Designing a minibinder against Craniofacial development protein 2

How does a small protein grip a surface that is both oily and polar? This site on Craniofacial development protein 2, from Aquatica leii, offers a strand edge with backbone groups that need hydrogen bonds, a loop, and a helix where hydrophobic side chains lie among charged ones. Every structure and binding effect described here is a computed estimate that only experiments could confirm.

The target, possibly one domain of the protein: MIQPGKIRDIVQTLEKYKIDIIAIQELRWAEEGEINKSNYTIFWSGGKKQGNNGTGFIVTQKQMKNIIKFEAINDRISKLRIRGQISNTTLICVYAPTEVDTNEKKEDFYEKLIRECEKTP

The starting binder, 63 residues long: MSLRLDTRELPNGTRVVSLSIDGRPFLLLFPPGNPGPPSDDPEAIEEFRARLERALERRRRRR

This is the structural model for those sequences.
Amino acid sequence: MIQPGKIRDIVQTLEKYKIDIIAIQELRWAEEGEINKSNYTIFWSGGKKQGNNGTGFIVTQKQMKNIIKFEAINDRISKLRIRGQISNTTLICVYAPTEVDTNEKKEDFYEKLIRECEKTP
Amino acid sequence: MSLRLDTRELPNGTRVVSLSIDGRPFLLLFPPGNPGPPSDDPEAIEEFRARLERALERRRRRR
Repeated sequence: MIQPGKIRDIVQTLEKYKIDIIAIQELRWAEEGEINKSNYTIFWSGGKKQGNNGTGFIVTQKQMKNIIKFEAINDRISKLRIRGQISNTTLICVYAPTEVDTNEKKEDFYEKLIRECEKTP
Repeated sequence: MSLRLDTRELPNGTRVVSLSIDGRPFLLLFPPGNPGPPSDDPEAIEEFRARLERALERRRRRR
């Protein structure tokens, strides 16, 4: 489970740079979920095994009215669909494989990423 | 078929890859410290693009 201090540091970054939506990684929380706090909401995707990387988003509460959907794909890919004035937008948080990962793992990641892009309206 | 890619970095260190597949736009976000392609490394960016292109080609052949 991610340490509370790490979340506090990320939230401070939101306030410092006046950012409403920030992509995050390495929560190492299993499964997926949504935690609503007074000033922000945390969305995460950790996959089946605890201790894996994990991706997600932190969103300020003032921007939550524009969030249509969070989709937990796996520990390396998550999607956040956002309402826009003219058209909607999907943000995709990614944790790409490193040089030490096998070619099979790299290829699987890119295939899943393309599949998710093609699913996006 | 076309795949276009542009990369930039936000003030907090998040890299943003603007991706267009056949005219459809996507935004990929790489949080700080992520192993994704650095915005100042053209070779890494080209490798990322090539892997995406190969994956797209494989998927379309299955259709």

Each variant is made from the incumbent, the best design so far, and judged against it.

What happens with Arg24Tyr, Pro35His and Arg59Asp? The binder's strand residue Arg24 hydrogen-bonds to the backbone of target Thr120, its loop residue Pro35 rests on target Tyr95 and Thr98, and its helical Arg59 pairs with target Glu118 beside Arg115. The prediction hardly moves, so the starting design stays. Tyr24 loses the hydrogen bond, His35 keeps only Thr98, and Asp59 attracts Arg115 but sits near Glu118, plausibly trading one repulsion for another.

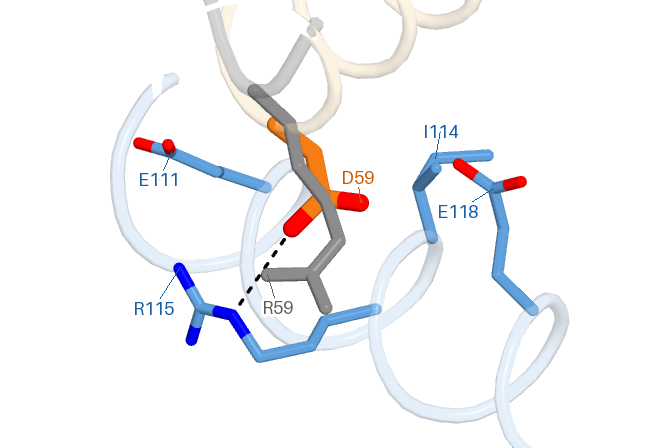
Arg59Asp, with the old side chain gray, the new one orange, and target Glu111, Ile114, Arg115 and Glu118 blue. Each close-up shows one of several predicted models, with close polar atoms joined by dashes; the text follows the consensus of the predictions, so the two can differ.

How about Pro11Glu with Arg51Val? Pro11, in a binder loop, lies against target Tyr17, while helical Arg51 touches target Tyr110 and the like-charged Lys106. The modelled interaction is about as strong as before, and neither substitution is kept. Val51 still meets Tyr110, but Glu11 only grazes Tyr17, so lost packing may offset the relief from repulsion.

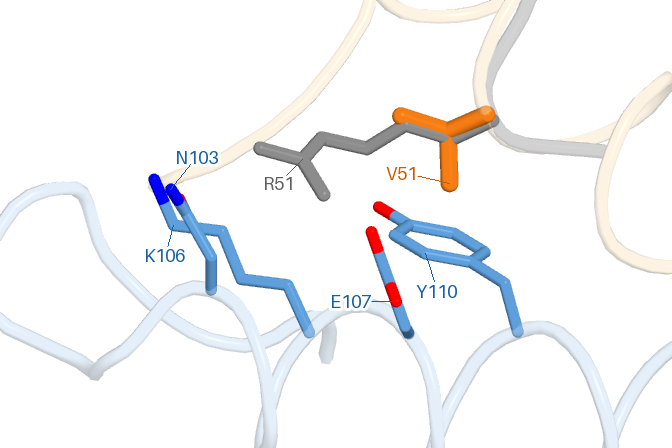
Arg51Val beside target Asn103, Lys106, Glu107 and Tyr110.

What if Pro11Asp, at that Tyr17 contact, accompanies Leu27Met? Leu27, on the binder's third strand, touches target Leu91 and pairs its backbone with target Ile92. This variant draws level in the prediction and is set aside. Both side-chain contacts fade while the backbone bond survives, suggesting that strand pairing matters more here.

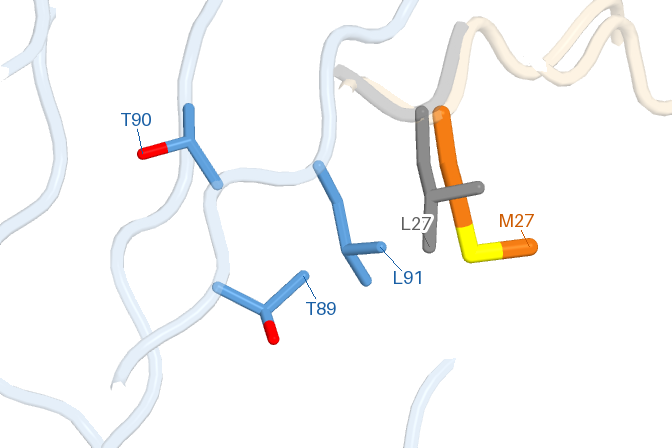
Leu27Met near target Thr89, Thr90 and Leu91.

Where do Leu27Arg, Asn34Ala and Arg63Glu lead? Leu27 covers target Leu91, and Arg63 has no lasting partner. Asn34, in a binder loop, touches target Tyr95 and hydrogen-bonds to target Gln25 and the Val94 backbone. The modelled interaction gets stronger, making this the incumbent. Arg27 keeps the leucine's contacts, presumably laying its hydrocarbon stem on Leu91. Ala34 gives up its hydrogen bonds, but neighbouring Pro35 gains target Ala96. The loop may settle better, though no substitution can be credited alone.

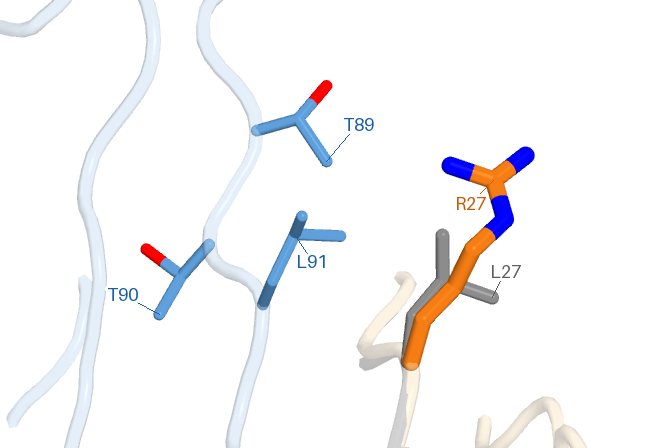
Leu27Arg near target Thr89, Thr90 and Leu91.

What would you expect from Asn12Glu and Arg59Tyr? The binder's loop residue Asn12 touches target Thr13, Tyr17 and Ile19, and Arg59 still sits between target Arg115 and Glu118. The pair is predicted to stabilize the complex, and both are carried forward. Glu12 keeps the same neighbours, Tyr59 lies across target Ile114, Arg115 and Glu118, and binder Arg24 picks up a salt bridge to Glu118. A broad, neutral ring may suit this patch of mixed charge.

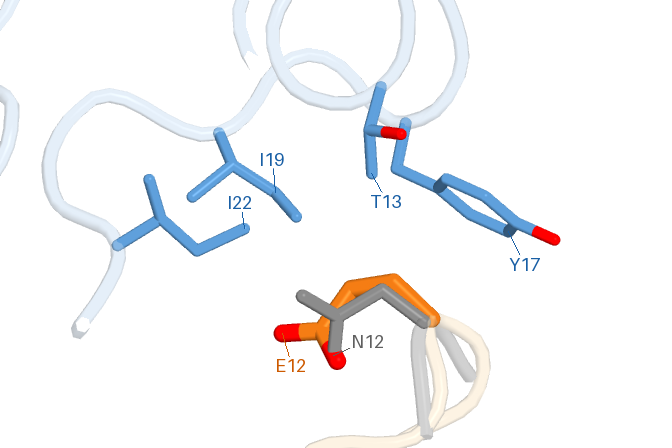
Asn12Glu among target Thr13, Tyr17, Ile19 and Ile22.

What do Asp6Ser and Thr7Val do? Both positions lie on the binder's first strand, without steady contact with the target. The variant comes out ahead in the prediction and becomes the incumbent. The new residues make no steady contact either, so the contacts do not explain the gain, although valine generally favors strands.

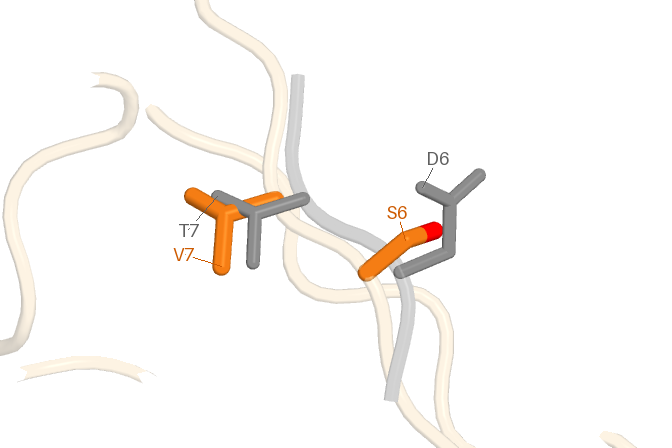
Asp6Ser and Thr7Val, with no target residue close enough to draw.

How does the binder's loop take Pro35Trp and Gly36Leu? Pro35 now rests on target Tyr95, Ala96 and Thr98, and Gly36 just brushes Ala96. The modelled interaction gets much weaker, and the incumbent stands. Trp35 shifts to target Pro97, Thr98 and Glu99, while Leu36 meets Ala96. Proline and glycine have unusual backbone preferences, so replacing both may cost the loop its shape.

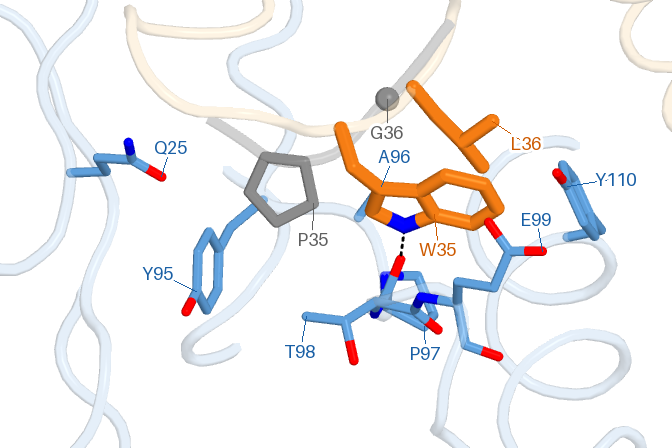
Pro35Trp and Gly36Leu with target Gln25, Tyr95 through Glu99, and Tyr110.

What follows from Glu12Asn, Gly36Asp and Glu57Arg? In the binder, Glu12 touches target Tyr17 and Ile19, Gly36 skims target Ala96, and helical Glu57 has no regular partner. Predicted binding is essentially unchanged, so none is adopted. Asn12 keeps those neighbours and adds target Thr13, while Asp36 hydrogen-bonds to the backbone of target Glu99. The tolerated reversal at position 12 hints that Tyr59 drove their shared gain, though the accompanying changes prevent proof.

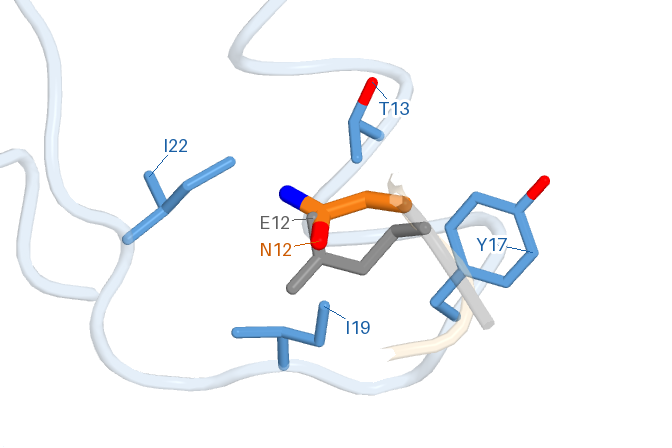
Glu12Asn among target Thr13, Tyr17, Ile19 and Ile22.

And Leu19Val, Arg24Ser and Pro35Asp together? Leu19, on the binder's second strand, grazes target Cys117, Arg24 pairs with target Glu118, and Pro35 sits on the target loop. They are predicted to destabilize the complex and are dropped. Val19 and Ser24 fall out of contact, and Asp35 holds only target Thr98. Either the missing salt bridge or the thinner packing could be responsible.

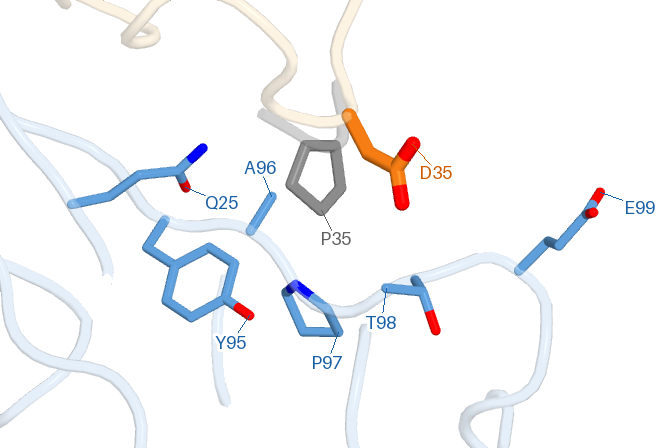
Pro35Asp facing target Gln25 and Tyr95 through Glu99.

How do Glu12Leu and Ala55Met fare? Glu12 lies by target Tyr17 and Ile19, and Ala55, on the binder helix, fits against target Tyr110 and Ile114. This variant falls behind the incumbent in the prediction. Met55 additionally reaches target Glu107 and Glu111, but Leu12 leaves Ile19 and binder Pro11 loses Tyr17. The methionine may crowd the helices, or the loop may fit less well.

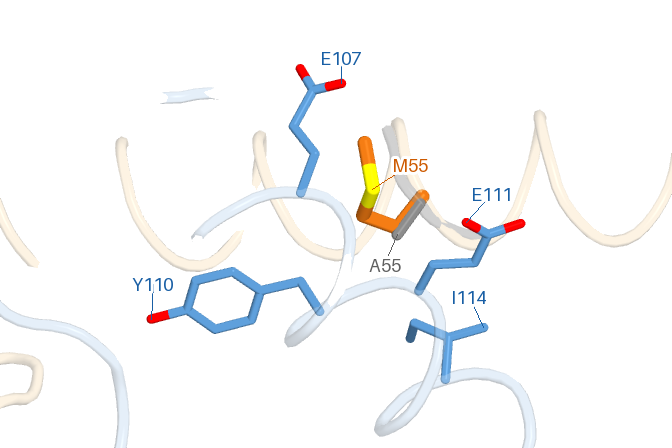
Ala55Met against target Glu107, Tyr110, Glu111 and Ile114.

What is the effect of Ile21Val with Pro35Glu? Ile21, on the binder's second strand, lightly touches target Ile114, Cys117 and Glu118, while Pro35 covers target Tyr95, Ala96 and Thr98. The prediction puts the pair far behind. Val21 withdraws slightly and Glu35 loses Tyr95. These modest changes hardly explain so large a drop, though placing a charge against the loop may be costly.

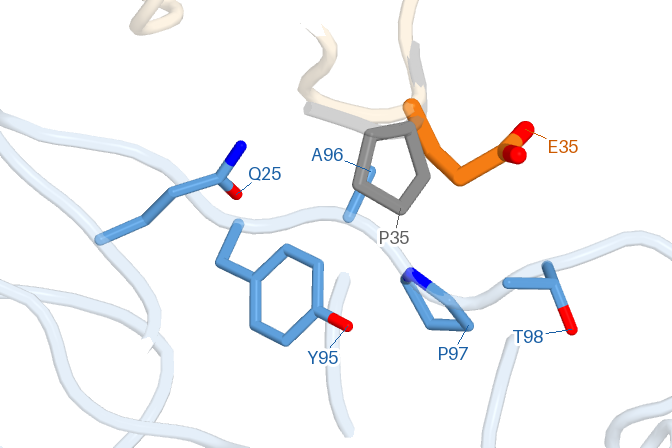
Pro35Glu facing target Gln25 and Tyr95 through Thr98.

What about Ile21Arg and Phe30Ala? Ile21 skirts the target helix, and Phe30, on the binder's third strand, leans on target Val94. The modelled interaction weakens, and the incumbent remains. Arg21 forms a salt bridge with target Glu118, but binder Arg24 and Arg60 lose theirs, and Ala30 scarcely reaches Val94. The new bridge seems to displace existing ones while hydrophobic packing is lost.

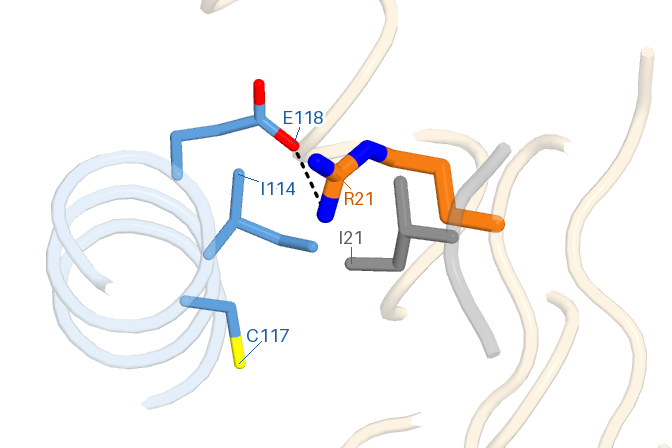
Ile21Arg beside target Ile114, Cys117 and Glu118.

Which way do Arg24Tyr, Leu29Gln and Pro35Leu move things? Arg24 pairs with target Glu118 and Pro35 meets the target loop. Leu29, in the binder's pairing strand, contacts target Ala23 and Leu91. The set is predicted to destabilize the complex greatly and is discarded. Tyr24 loses contact, and Leu35 retains only target Thr98. Gln29 preserves the backbone pairing but puts a polar amide among hydrophobic groups, probably at a cost.

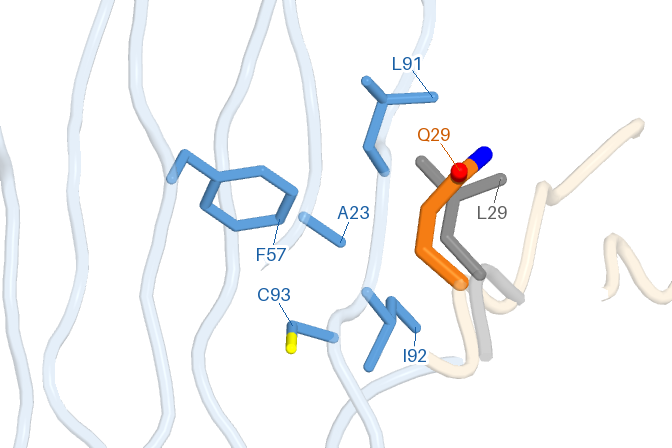
Leu29Gln among target Ala23, Phe57, Leu91, Ile92 and Cys93.

What comes of Ala34Val and Leu52Tyr? Ala34 only brushes target Gln25 and Val94, whereas Leu52, on the binder helix, nestles among target Tyr110, Leu113 and Ile114. The modelled interaction becomes far weaker than the incumbent's. Val34 gains packing on target Gln25 and Tyr95, but Tyr52 loses Tyr110. A rigid ring may fit poorly where leucine sits, or the branched valine may strain the loop.

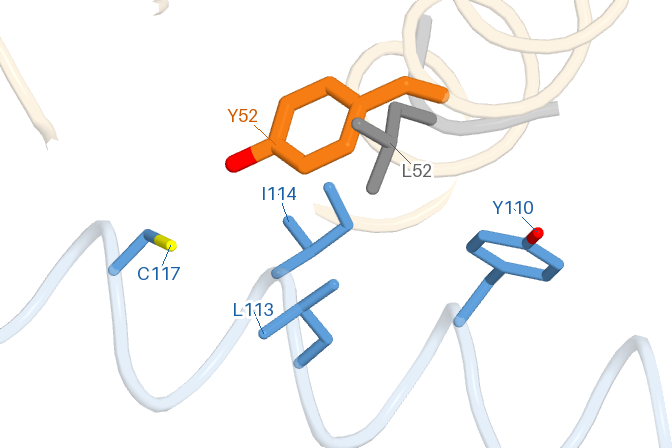
Leu52Tyr against target Tyr110, Leu113, Ile114 and Cys117.

How does the complex respond to Phe30Arg, Pro35Lys and Arg60Tyr? Phe30 covers target Val94, Pro35 rests on the target loop, and helical Arg60 pairs with target Glu118. This variant comes out far behind in the prediction. It cannot be placed reliably on the target, so its contacts are unknown. Replacing two nonpolar contacts with charges while removing a salt bridge is a plausible cause.

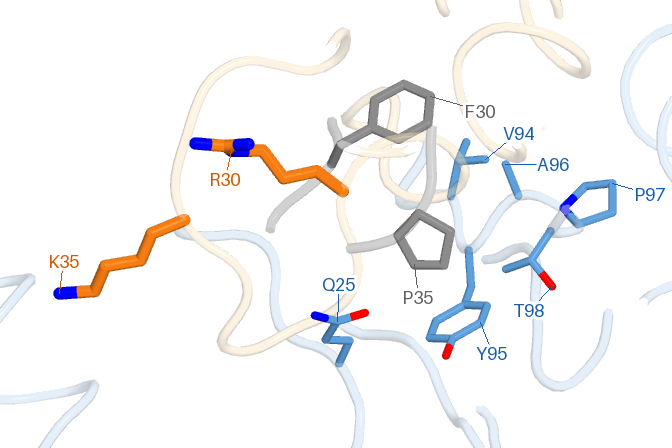
Pro35Lys and Phe30Arg laid onto the earlier design's pose, with target Gln25 and Val94 through Thr98.

What do Phe26Tyr, Leu29Tyr and Leu52Trp bring? On the binder's third strand, Phe26 touches target Cys117 and Thr120, and Leu29 touches target Ala23 and Leu91, while Leu52 faces the target helix. A large destabilization is predicted, and none is kept. Tyr26 loses Thr120 and Tyr29 loses Ala23, although Trp52 keeps its partners. Binder Arg27 and Leu28 also lose packing, as though the added bulk wedges the surfaces apart.

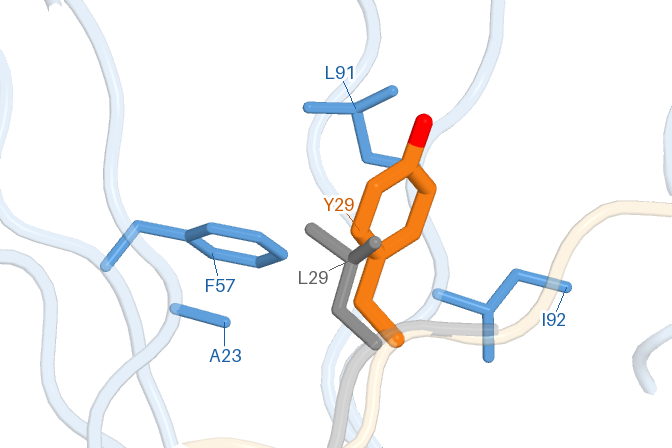
Leu29Tyr among target Ala23, Phe57, Leu91 and Ile92.

Where do Pro32Ala and Arg62Lys land? The binder's loop residue Pro32 hydrogen-bonds through its backbone to target Gln25, and helical Arg62 pairs with target Glu111. The prediction is about even, leaving the incumbent in place. Both interactions persist, presumably because alanine offers the same backbone carbonyl and lysine the same charge.

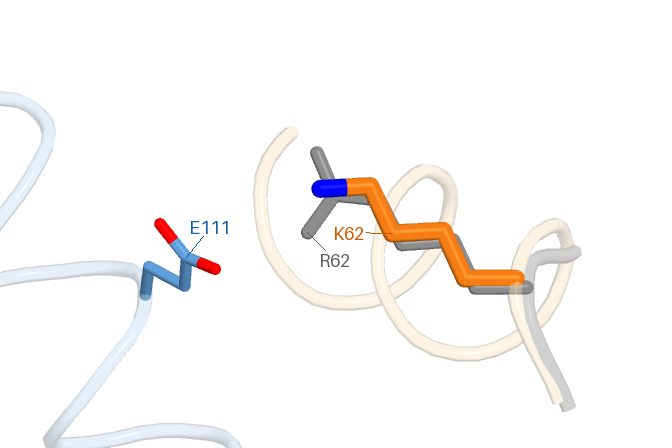
Arg62Lys beside target Glu111.

The best design overall therefore carries Asp6Ser, Thr7Val, Asn12Glu, Leu27Arg, Asn34Ala, Arg59Tyr and Arg63Glu. It comes out far ahead of the start in the prediction, with a confidently modelled interface.

Its sequence: MSLRLSVRELPEGTRVVSLSIDGRPFRLLFPPGAPGPPSDDPEAIEEFRARLERALERYRRRE

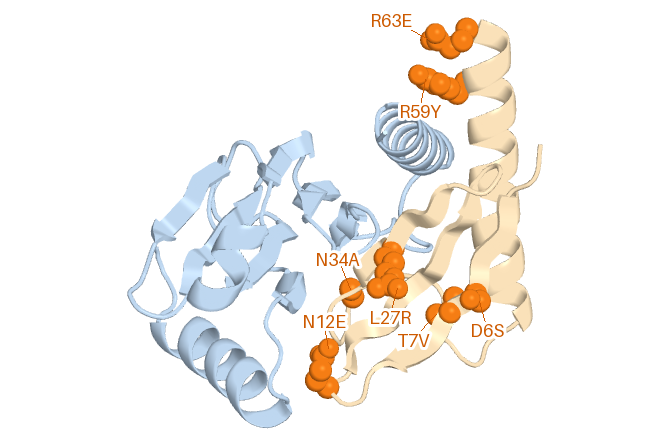
The whole final complex, with the target pale blue, the binder pale orange and side chains that differ from the start as orange spheres.

So what does this target want? The predictions favor a binder strand whose backbone pairs with target Ile92 and Val94 through positions 27 and 29. Position 27 accepts leucine, methionine or arginine, while nonpolar Phe26, Leu28, Leu29, Phe30 and Pro31 supply the surrounding packing. In the following loop, they favor alanine at 34 with proline at 35. Every variant that replaces Pro35 once Ala34 is present falls behind, though always with other substitutions, and histidine is tolerated in the starting background.

On the binder helix, the favored arrangement sets Phe48, Leu52, a small Ala55 and Leu56 over the patch formed by target Tyr110, Leu113 and Ile114. At the rim, neutral Tyr59 spans mixed charges, Arg24 and Arg60 meet target Glu118, and either arginine or lysine at 62 meets target Glu111. Because the substitutions come in groups, the warnings remain inferences: the predictions disfavor polar or bulky residues at 29, large rings at 52, and giving up the packing of Phe30 or Pro35.